Editing a nanobody against a Dyella GFA family protein

The target, a GFA family protein from Dyella or possibly one domain of it: MEYHARCHCSRVHFSFRSTEITSGKRCNCSLCIRRGAVLSPDYIMDADFTPHVDESDLAVYLWNDEVMRHYSCKACGIYIYGAVADEDGKDRYRVNLGCVDGLAALELDITIVDGKALPLADGS

The starting nanobody, numbered sequentially like the target: QVQLQESGGGLVQAGGSLRLSCAASGSTVSDNPTTWYRQAPGKQREWVATMTRSGRINYASSVEGRFTLSRDNAKNTVYLQMNSLKPEDTAVYYCNLVEGVTQYWGQGTQVTVSS

The predicted pose of the binder on its target:
Amino acid sequence: MEYHARCHCSRVHFSFRSTEITSGKRCNCSLCIRRGAVLSPDYIMDADFTPHVDESDLAVYLWNDEVMRHYSCKACGIYIYGAVADEDGKDRYRVNLGCVDGLAALELDITIVDGKALPLADGS
Amino acid sequence: QVQLQESGGGLVQAGGSLRLSCAASGSTVSDNPTTWYRQAPGKQREWVATMTRSGRINYASSVEGRFTLSRDNAKNTVYLQMNSLKPEDTAVYYCNLVEGVTQYWGQGTQVTVSS
Repeated sequence: MEYHARCHCSRVHFSFRSTEITSGKRCNCSLCIRRGAVLSPDYIMDADFTPHVDESDLAVYLWNDEVMRHYSCKACGIYIYGAVADEDGKDRYRVNLGCVDGLAALELDITIVDGKALPLADGS
Repeated sequence: QVQLQESGGGLVQAGGSLRLSCAASGSTVSDNPTTWYRQAPGKQREWVATMTRSGRINYASSVEGRFTLSRDNAKNTVYLQMNSLKPEDTAVYYCNLVEGVTQYWGQGTQVTVSS
């Protein structure tokens, strides 16, 4: 299926292909709990993901091991997706399902990931 | 007082072509992202194509290869060239411009594709 997504002000758009989305994930780590997003259950691979955005319209945040780049709309602040590079340097994406047009993200079957139980990159 | 005016809609036979225009005033198409949406009767509004400020263009898979988005900055106008039209392309087509965090919409232009 093809899904279309956007931030709240519609300045940032993206599309992706996926099997039908019937579930989502939330993480309880310090970053994710503050964002409150329902995330895609699987990564979306680069070949299935298309950003419709200028990079100058995105804010990026790095935390912990700084492997995942967390993107938000610079204008309205809405979190859109996280991207992490694979071994080939191609990105894969964890999408904020609240941005997806026509998807009732809070009515999905949501699993809580215990991210606060994982060790931080600094060993703490 | 940003205003958008769509034009170029009409009745066309399947396989035909139309060019839609979105003329902007009070804002600029060169500085702000513009998007075409369409809405058929009884259906939700559907994303068609987006041009970013820098001119990057993306299309919905249902129209890719058939529709071409372009802009003329001197005329402050965005164009949607629609080729190989199908009956399922029948809809009211809306232009959208986002300045800052504010969306602006035109009134729409009807496209009807007969079989």

All structures and effects on binding here are a model's predictions, presumably reasonable but never measured.

1. With the starting nanobody as the reference, what does R53W in CDR2 do? Result: The variant is a far poorer predicted binder, with no reliable pose. R53 lies near the like-charged target R11, forms a salt bridge with target D57 and hydrogen bonds to target S56 and, through its backbone, D54. Tryptophan may be too bulky for this polar spot.

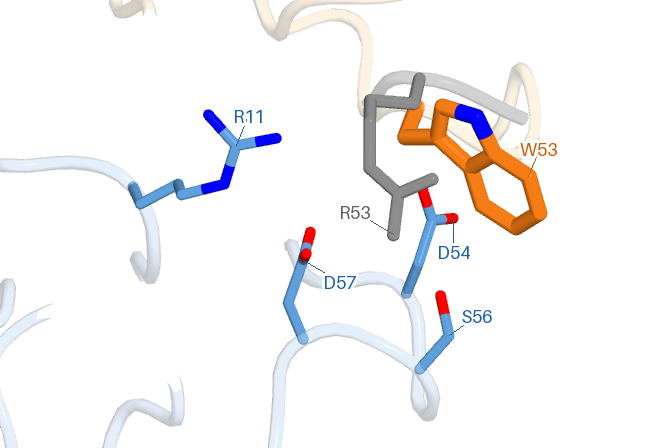
R53W overlaid on the earlier pose near target R11, D54, S56 and D57, with the old side chain gray, the new one orange and target residues blue. Each close-up shows one of several predicted models, with close polar atoms joined by dashes; the discussion ignores those that don't recur across predictions.

2. How do R53A, R56K and I57T in CDR2 fare together? Result: They give a better predicted binder, which becomes the reference. A53 keeps only the backbone bond to target D54. K56 merely grazes the target where R56 bonded to the backbone of target P51 and V53, and position 57 makes no steady contact either way. Relieving repulsion from target R11 may outweigh these losses, though no edit is isolated.

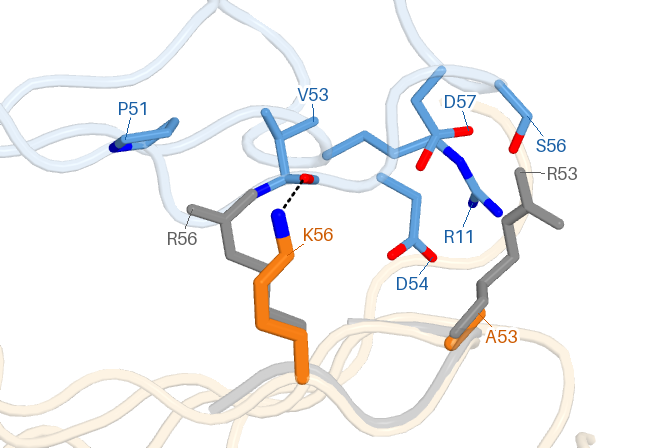
R53A and R56K with target R11, P51, V53, D54, S56 and D57.

3. What follows from D31K in CDR1? Result: A far poorer predicted binder, which cannot be placed with confidence. D31 only brushes target R11, so lost contacts explain little. Reversing the charge near that arginine may be unfavorable.

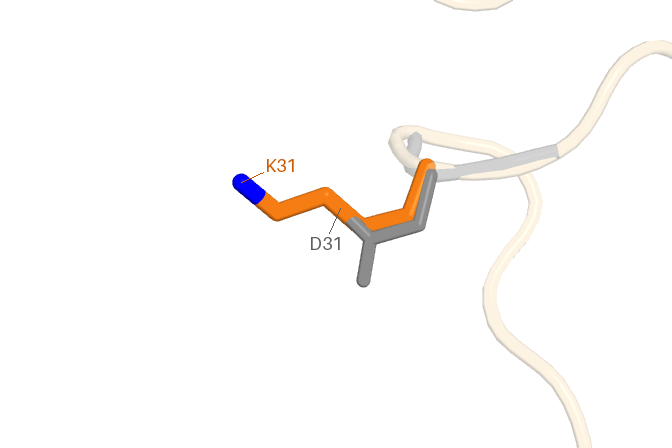
D31K overlaid on the earlier pose, with no target residue near enough to draw.

4. What happens with V101S and Q103W in CDR3? Result: This variant is a far poorer predicted binder and has no dependable pose. V101 rests against target C9, A75 and C76, while Q103 lies against target C9 and S10 and hydrogen bonds to S10. Serine offers less nonpolar surface and tryptophan replaces an amide with a large ring, so either could be responsible.

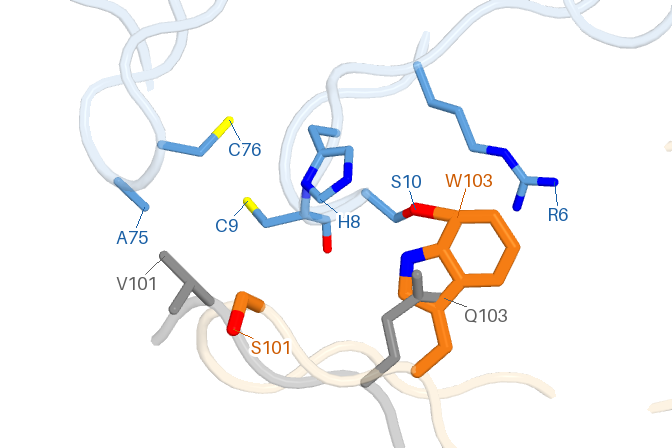
Q103W and V101S with target R6, H8, C9, S10, A75 and C76.

5. What is the effect of D31E in CDR1 with A53K and S54H in CDR2? Result: The variant is a poorer predicted binder, and it docks differently. The hydrogen bonds from A53 and S54 to target D54 disappear, and the K53 backbone bonds to target E66 instead. Neither E31 nor H54 makes steady contact. Larger side chains may not fit around target D54.

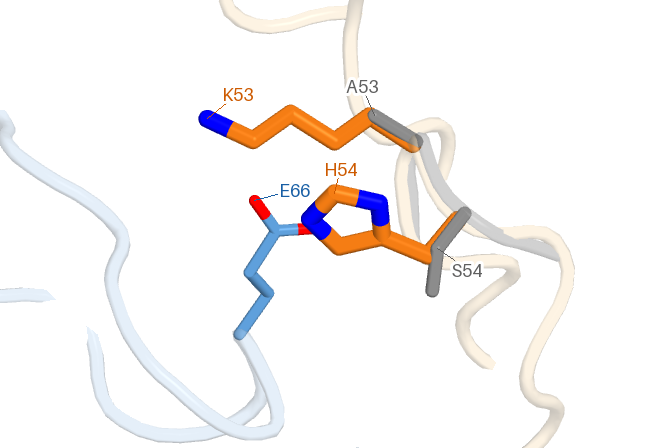
A53K and S54H near target E66, with the old binder overlaid on the new pose.

6. How does N32G in CDR1 fare with G100E in CDR3? Result: The pair makes a better predicted binder and is carried forward. Position 32 gives up its hydrogen bond to target R11, while position 100, previously in faint contact, gains one through its backbone. V98 loses its own backbone bond to target R11, and V101 slips off target C76. Glutamate's charge may suit the nearby arginine, but the edits share the credit.

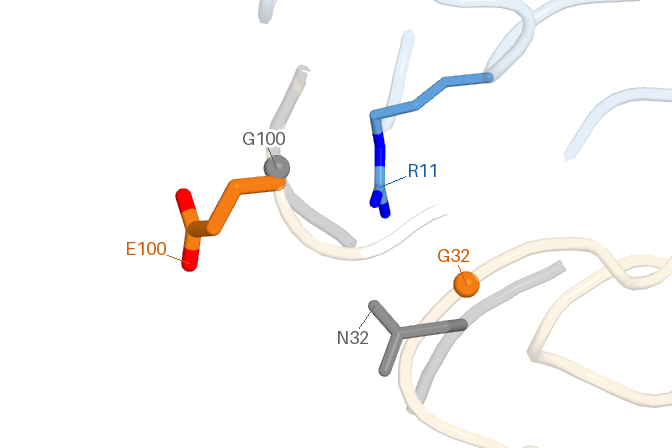
G100E and N32G beside target R11.

7. What do P33E in CDR1 and T50V in CDR2 do? Result: They yield a far poorer predicted binder whose placement is uncertain. P33 sits against target R11, and T50 against target H13. Losing proline may loosen the loop, while valine keeps threonine's shape but lacks its hydroxyl. Either change could matter.

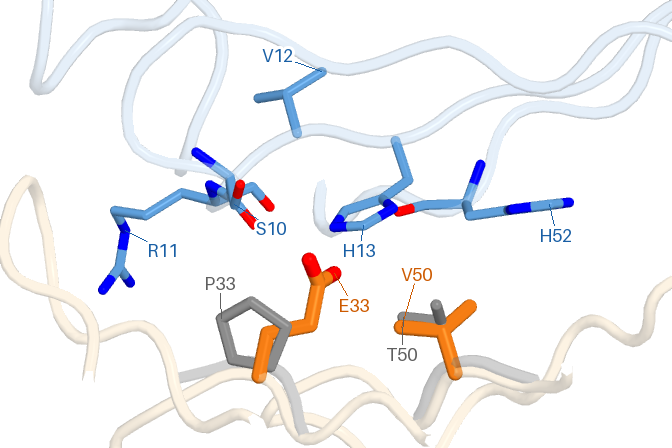
P33E and T50V overlaid on the earlier pose near target S10, R11, H13 and H52.

8. What about D31E and P33S, both in CDR1? Result: This is a far poorer predicted binder, with no trustworthy pose. In the reference, the D31 backbone now hydrogen bonds to target R11, and P33 lies against the same arginine. Both variants that remove the proline fare badly, suggesting its rigid ring matters, although each carries a second edit.

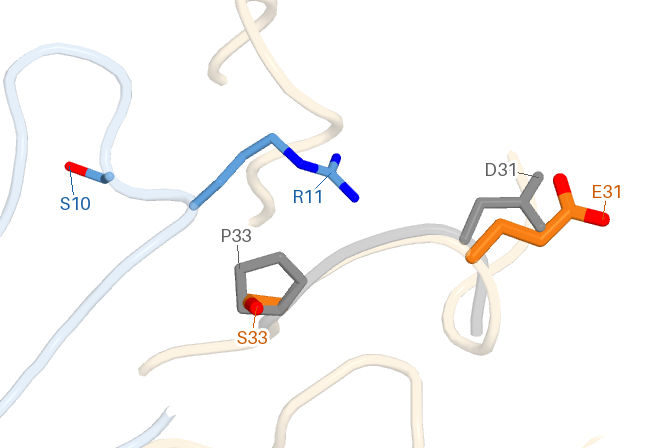
D31E and P33S overlaid on the earlier pose near target S10 and R11.

9. How does N58G in CDR2 combine with V98Y in CDR3? Result: The combination is a far poorer predicted binder and lacks a convincing pose. N58 leans on target H52, and V98 fits against target S10 and R11. Glycine removes a side chain at one site, while tyrosine may crowd the other.

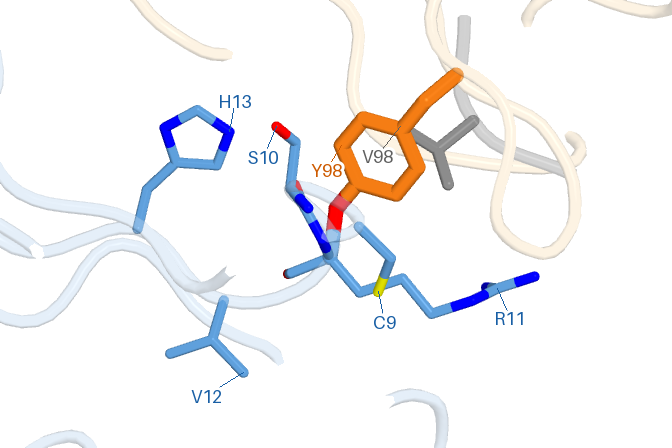
V98Y with target C9, S10, R11, V12 and H13.

10. What does N58G do alone? Result: It produces a far better predicted binder, the new reference. G58 hardly reaches target H52, so added contact is not the reason. Removing the side chain may let the surrounding surface settle closer. This also points to V98Y as the harmful edit in variant 9.

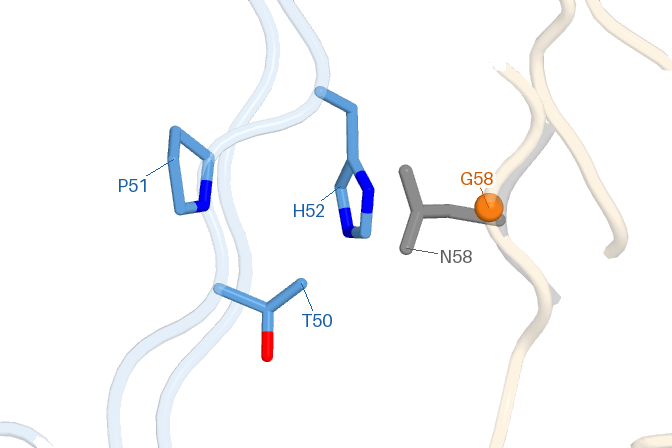
N58G with target T50, P51 and H52.

11. What comes of T52S in CDR2 with V98L in CDR3? Result: A far poorer predicted binder, without a credible pose. T52 lies against target V53 and D54 and hydrogen bonds to D54, and serine keeps the hydroxyl but drops a methyl. Leucine, like tyrosine, may be too large beside target S10 and R11, though the two edits are not separated.

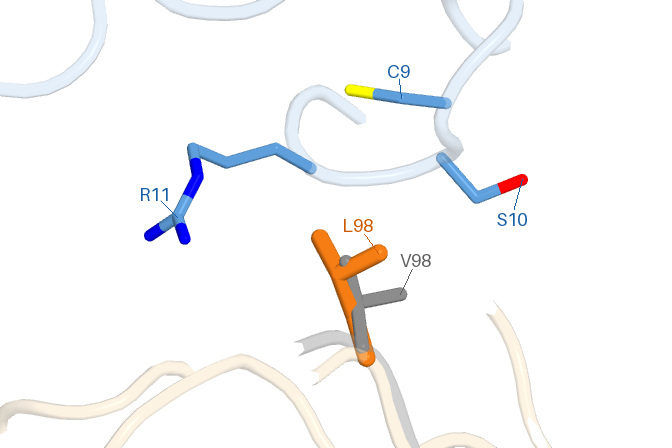
V98L with target C9, S10 and R11.

12. How do G32W in CDR1 and V101W in CDR3 fare? Result: The variant is a far poorer predicted binder and cannot be reliably positioned. G32 skims target R11, and V101 nestles against target C9 and A75. One or both sites may lack room for an indole ring.

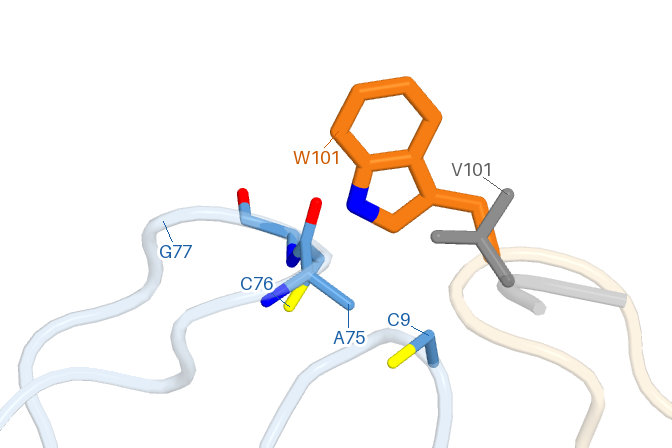
V101W overlaid on the earlier pose near target C9, A75, C76 and G77.

13. What does Y59F in CDR2 change? Result: The variant is a comparable predicted binder, and the reference stays. Y59 glances off target E2 and F59 off target H52, so the hydroxyl appears to contribute little.

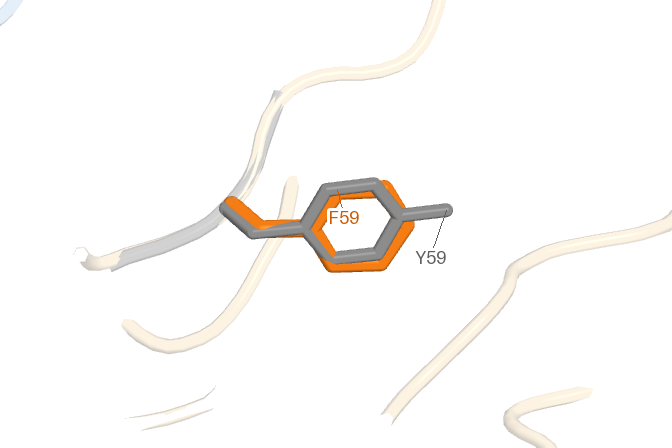
Y59F, with no target residue near enough to draw.

14. What is the effect of G58S in CDR2? Result: It makes a far poorer predicted binder. S58 gains both packing and a hydrogen bond with target H52, but binder T50 loses its contact with target H13. As with asparagine, a side chain here may hold the neighboring surface away from the target.

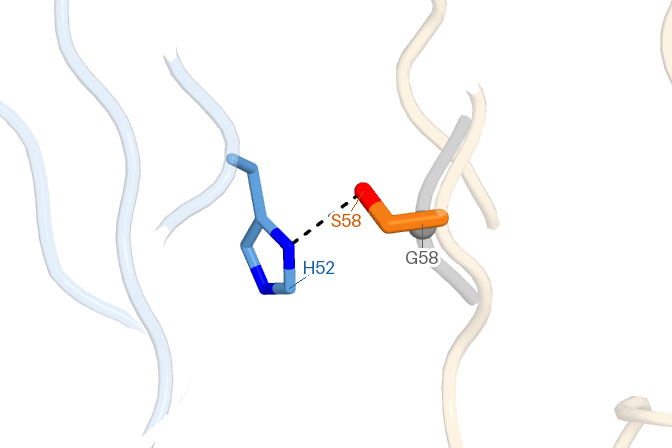
G58S beside target H52.

15. What about V101T in CDR3? Result: This is about as good a predicted binder as the reference, which is retained. Threonine sits against target C9 and A75 just as valine does, suggesting that the branched shape matters more than being wholly nonpolar.

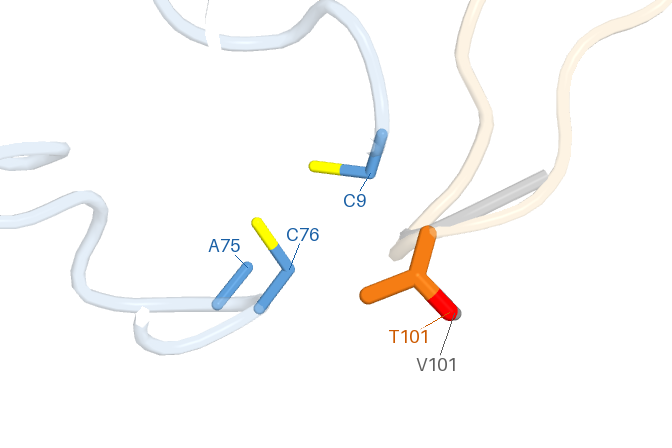
V101T with target C9, A75 and C76.

16. What do D31Y in CDR1 and S54F and Y59H in CDR2 do together? Result: They give a far poorer predicted binder with no dependable pose. D31 bonds to target R11 through its backbone, S54 bonds to target D54 through backbone and side chain, and Y59 is peripheral. Phenylalanine cannot replace serine's hydroxyl, a plausible cause, though the other edits may contribute.

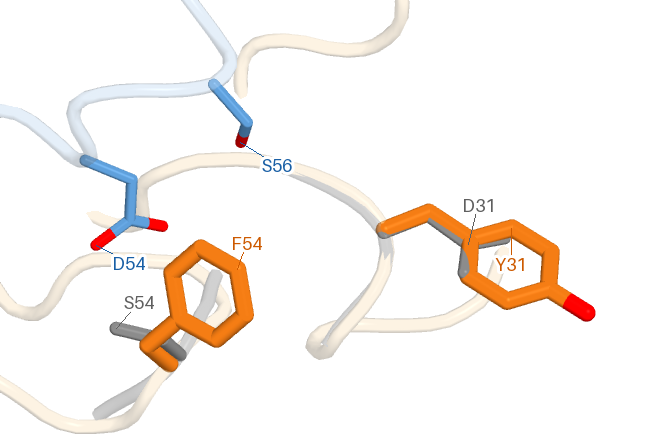
S54F and D31Y overlaid on the earlier pose near target D54 and S56.

The best design is variant 10, a far better predicted binder than the start, with a confidently modelled interface. It carries N32G, R53A, R56K, I57T, N58G and G100E: QVQLQESGGGLVQAGGSLRLSCAASGSTVSDGPTTWYRQAPGKQREWVATMTASGKTGYASSVEGRFTLSRDNAKNTVYLQMNSLKPEDTAVYYCNLVEEVTQYWGQGTQVTVSS

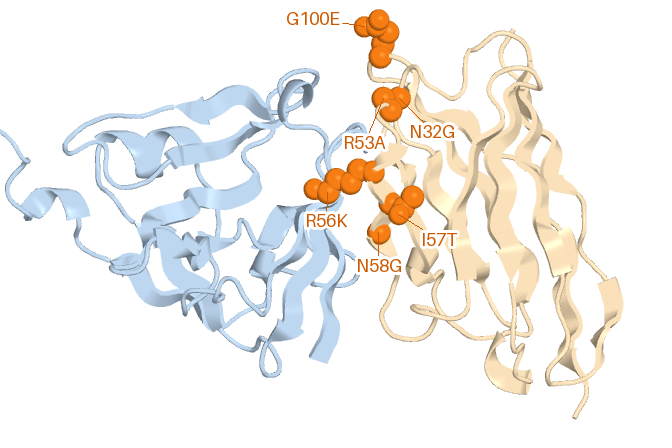
The final complex, with the target pale blue, the binder pale orange and side chains that differ from the start as orange spheres.

The predictions favor compact side chains around two target loops. At target D54, they favor small hydrogen-bonding residues, binder T52 and S54, with A53 contributing its backbone. Around target C9, S10 and R11, they favor backbone bonds from binder D31 and E100, packing by P33 and V98, and a hydrogen bond from Q103. Binder position 101 takes valine or threonine against target C9 and A75.

On the target's strands, binder W47 covers H4 and H52, T35 and T50 meet H13, and S61 bonds to E2. Glycine is favored at binder position 58, even over residues that touch target H52 more closely. The predictions argue against lysine at binder position 31, tryptophan at 53 and, less directly, anything larger than valine at 98.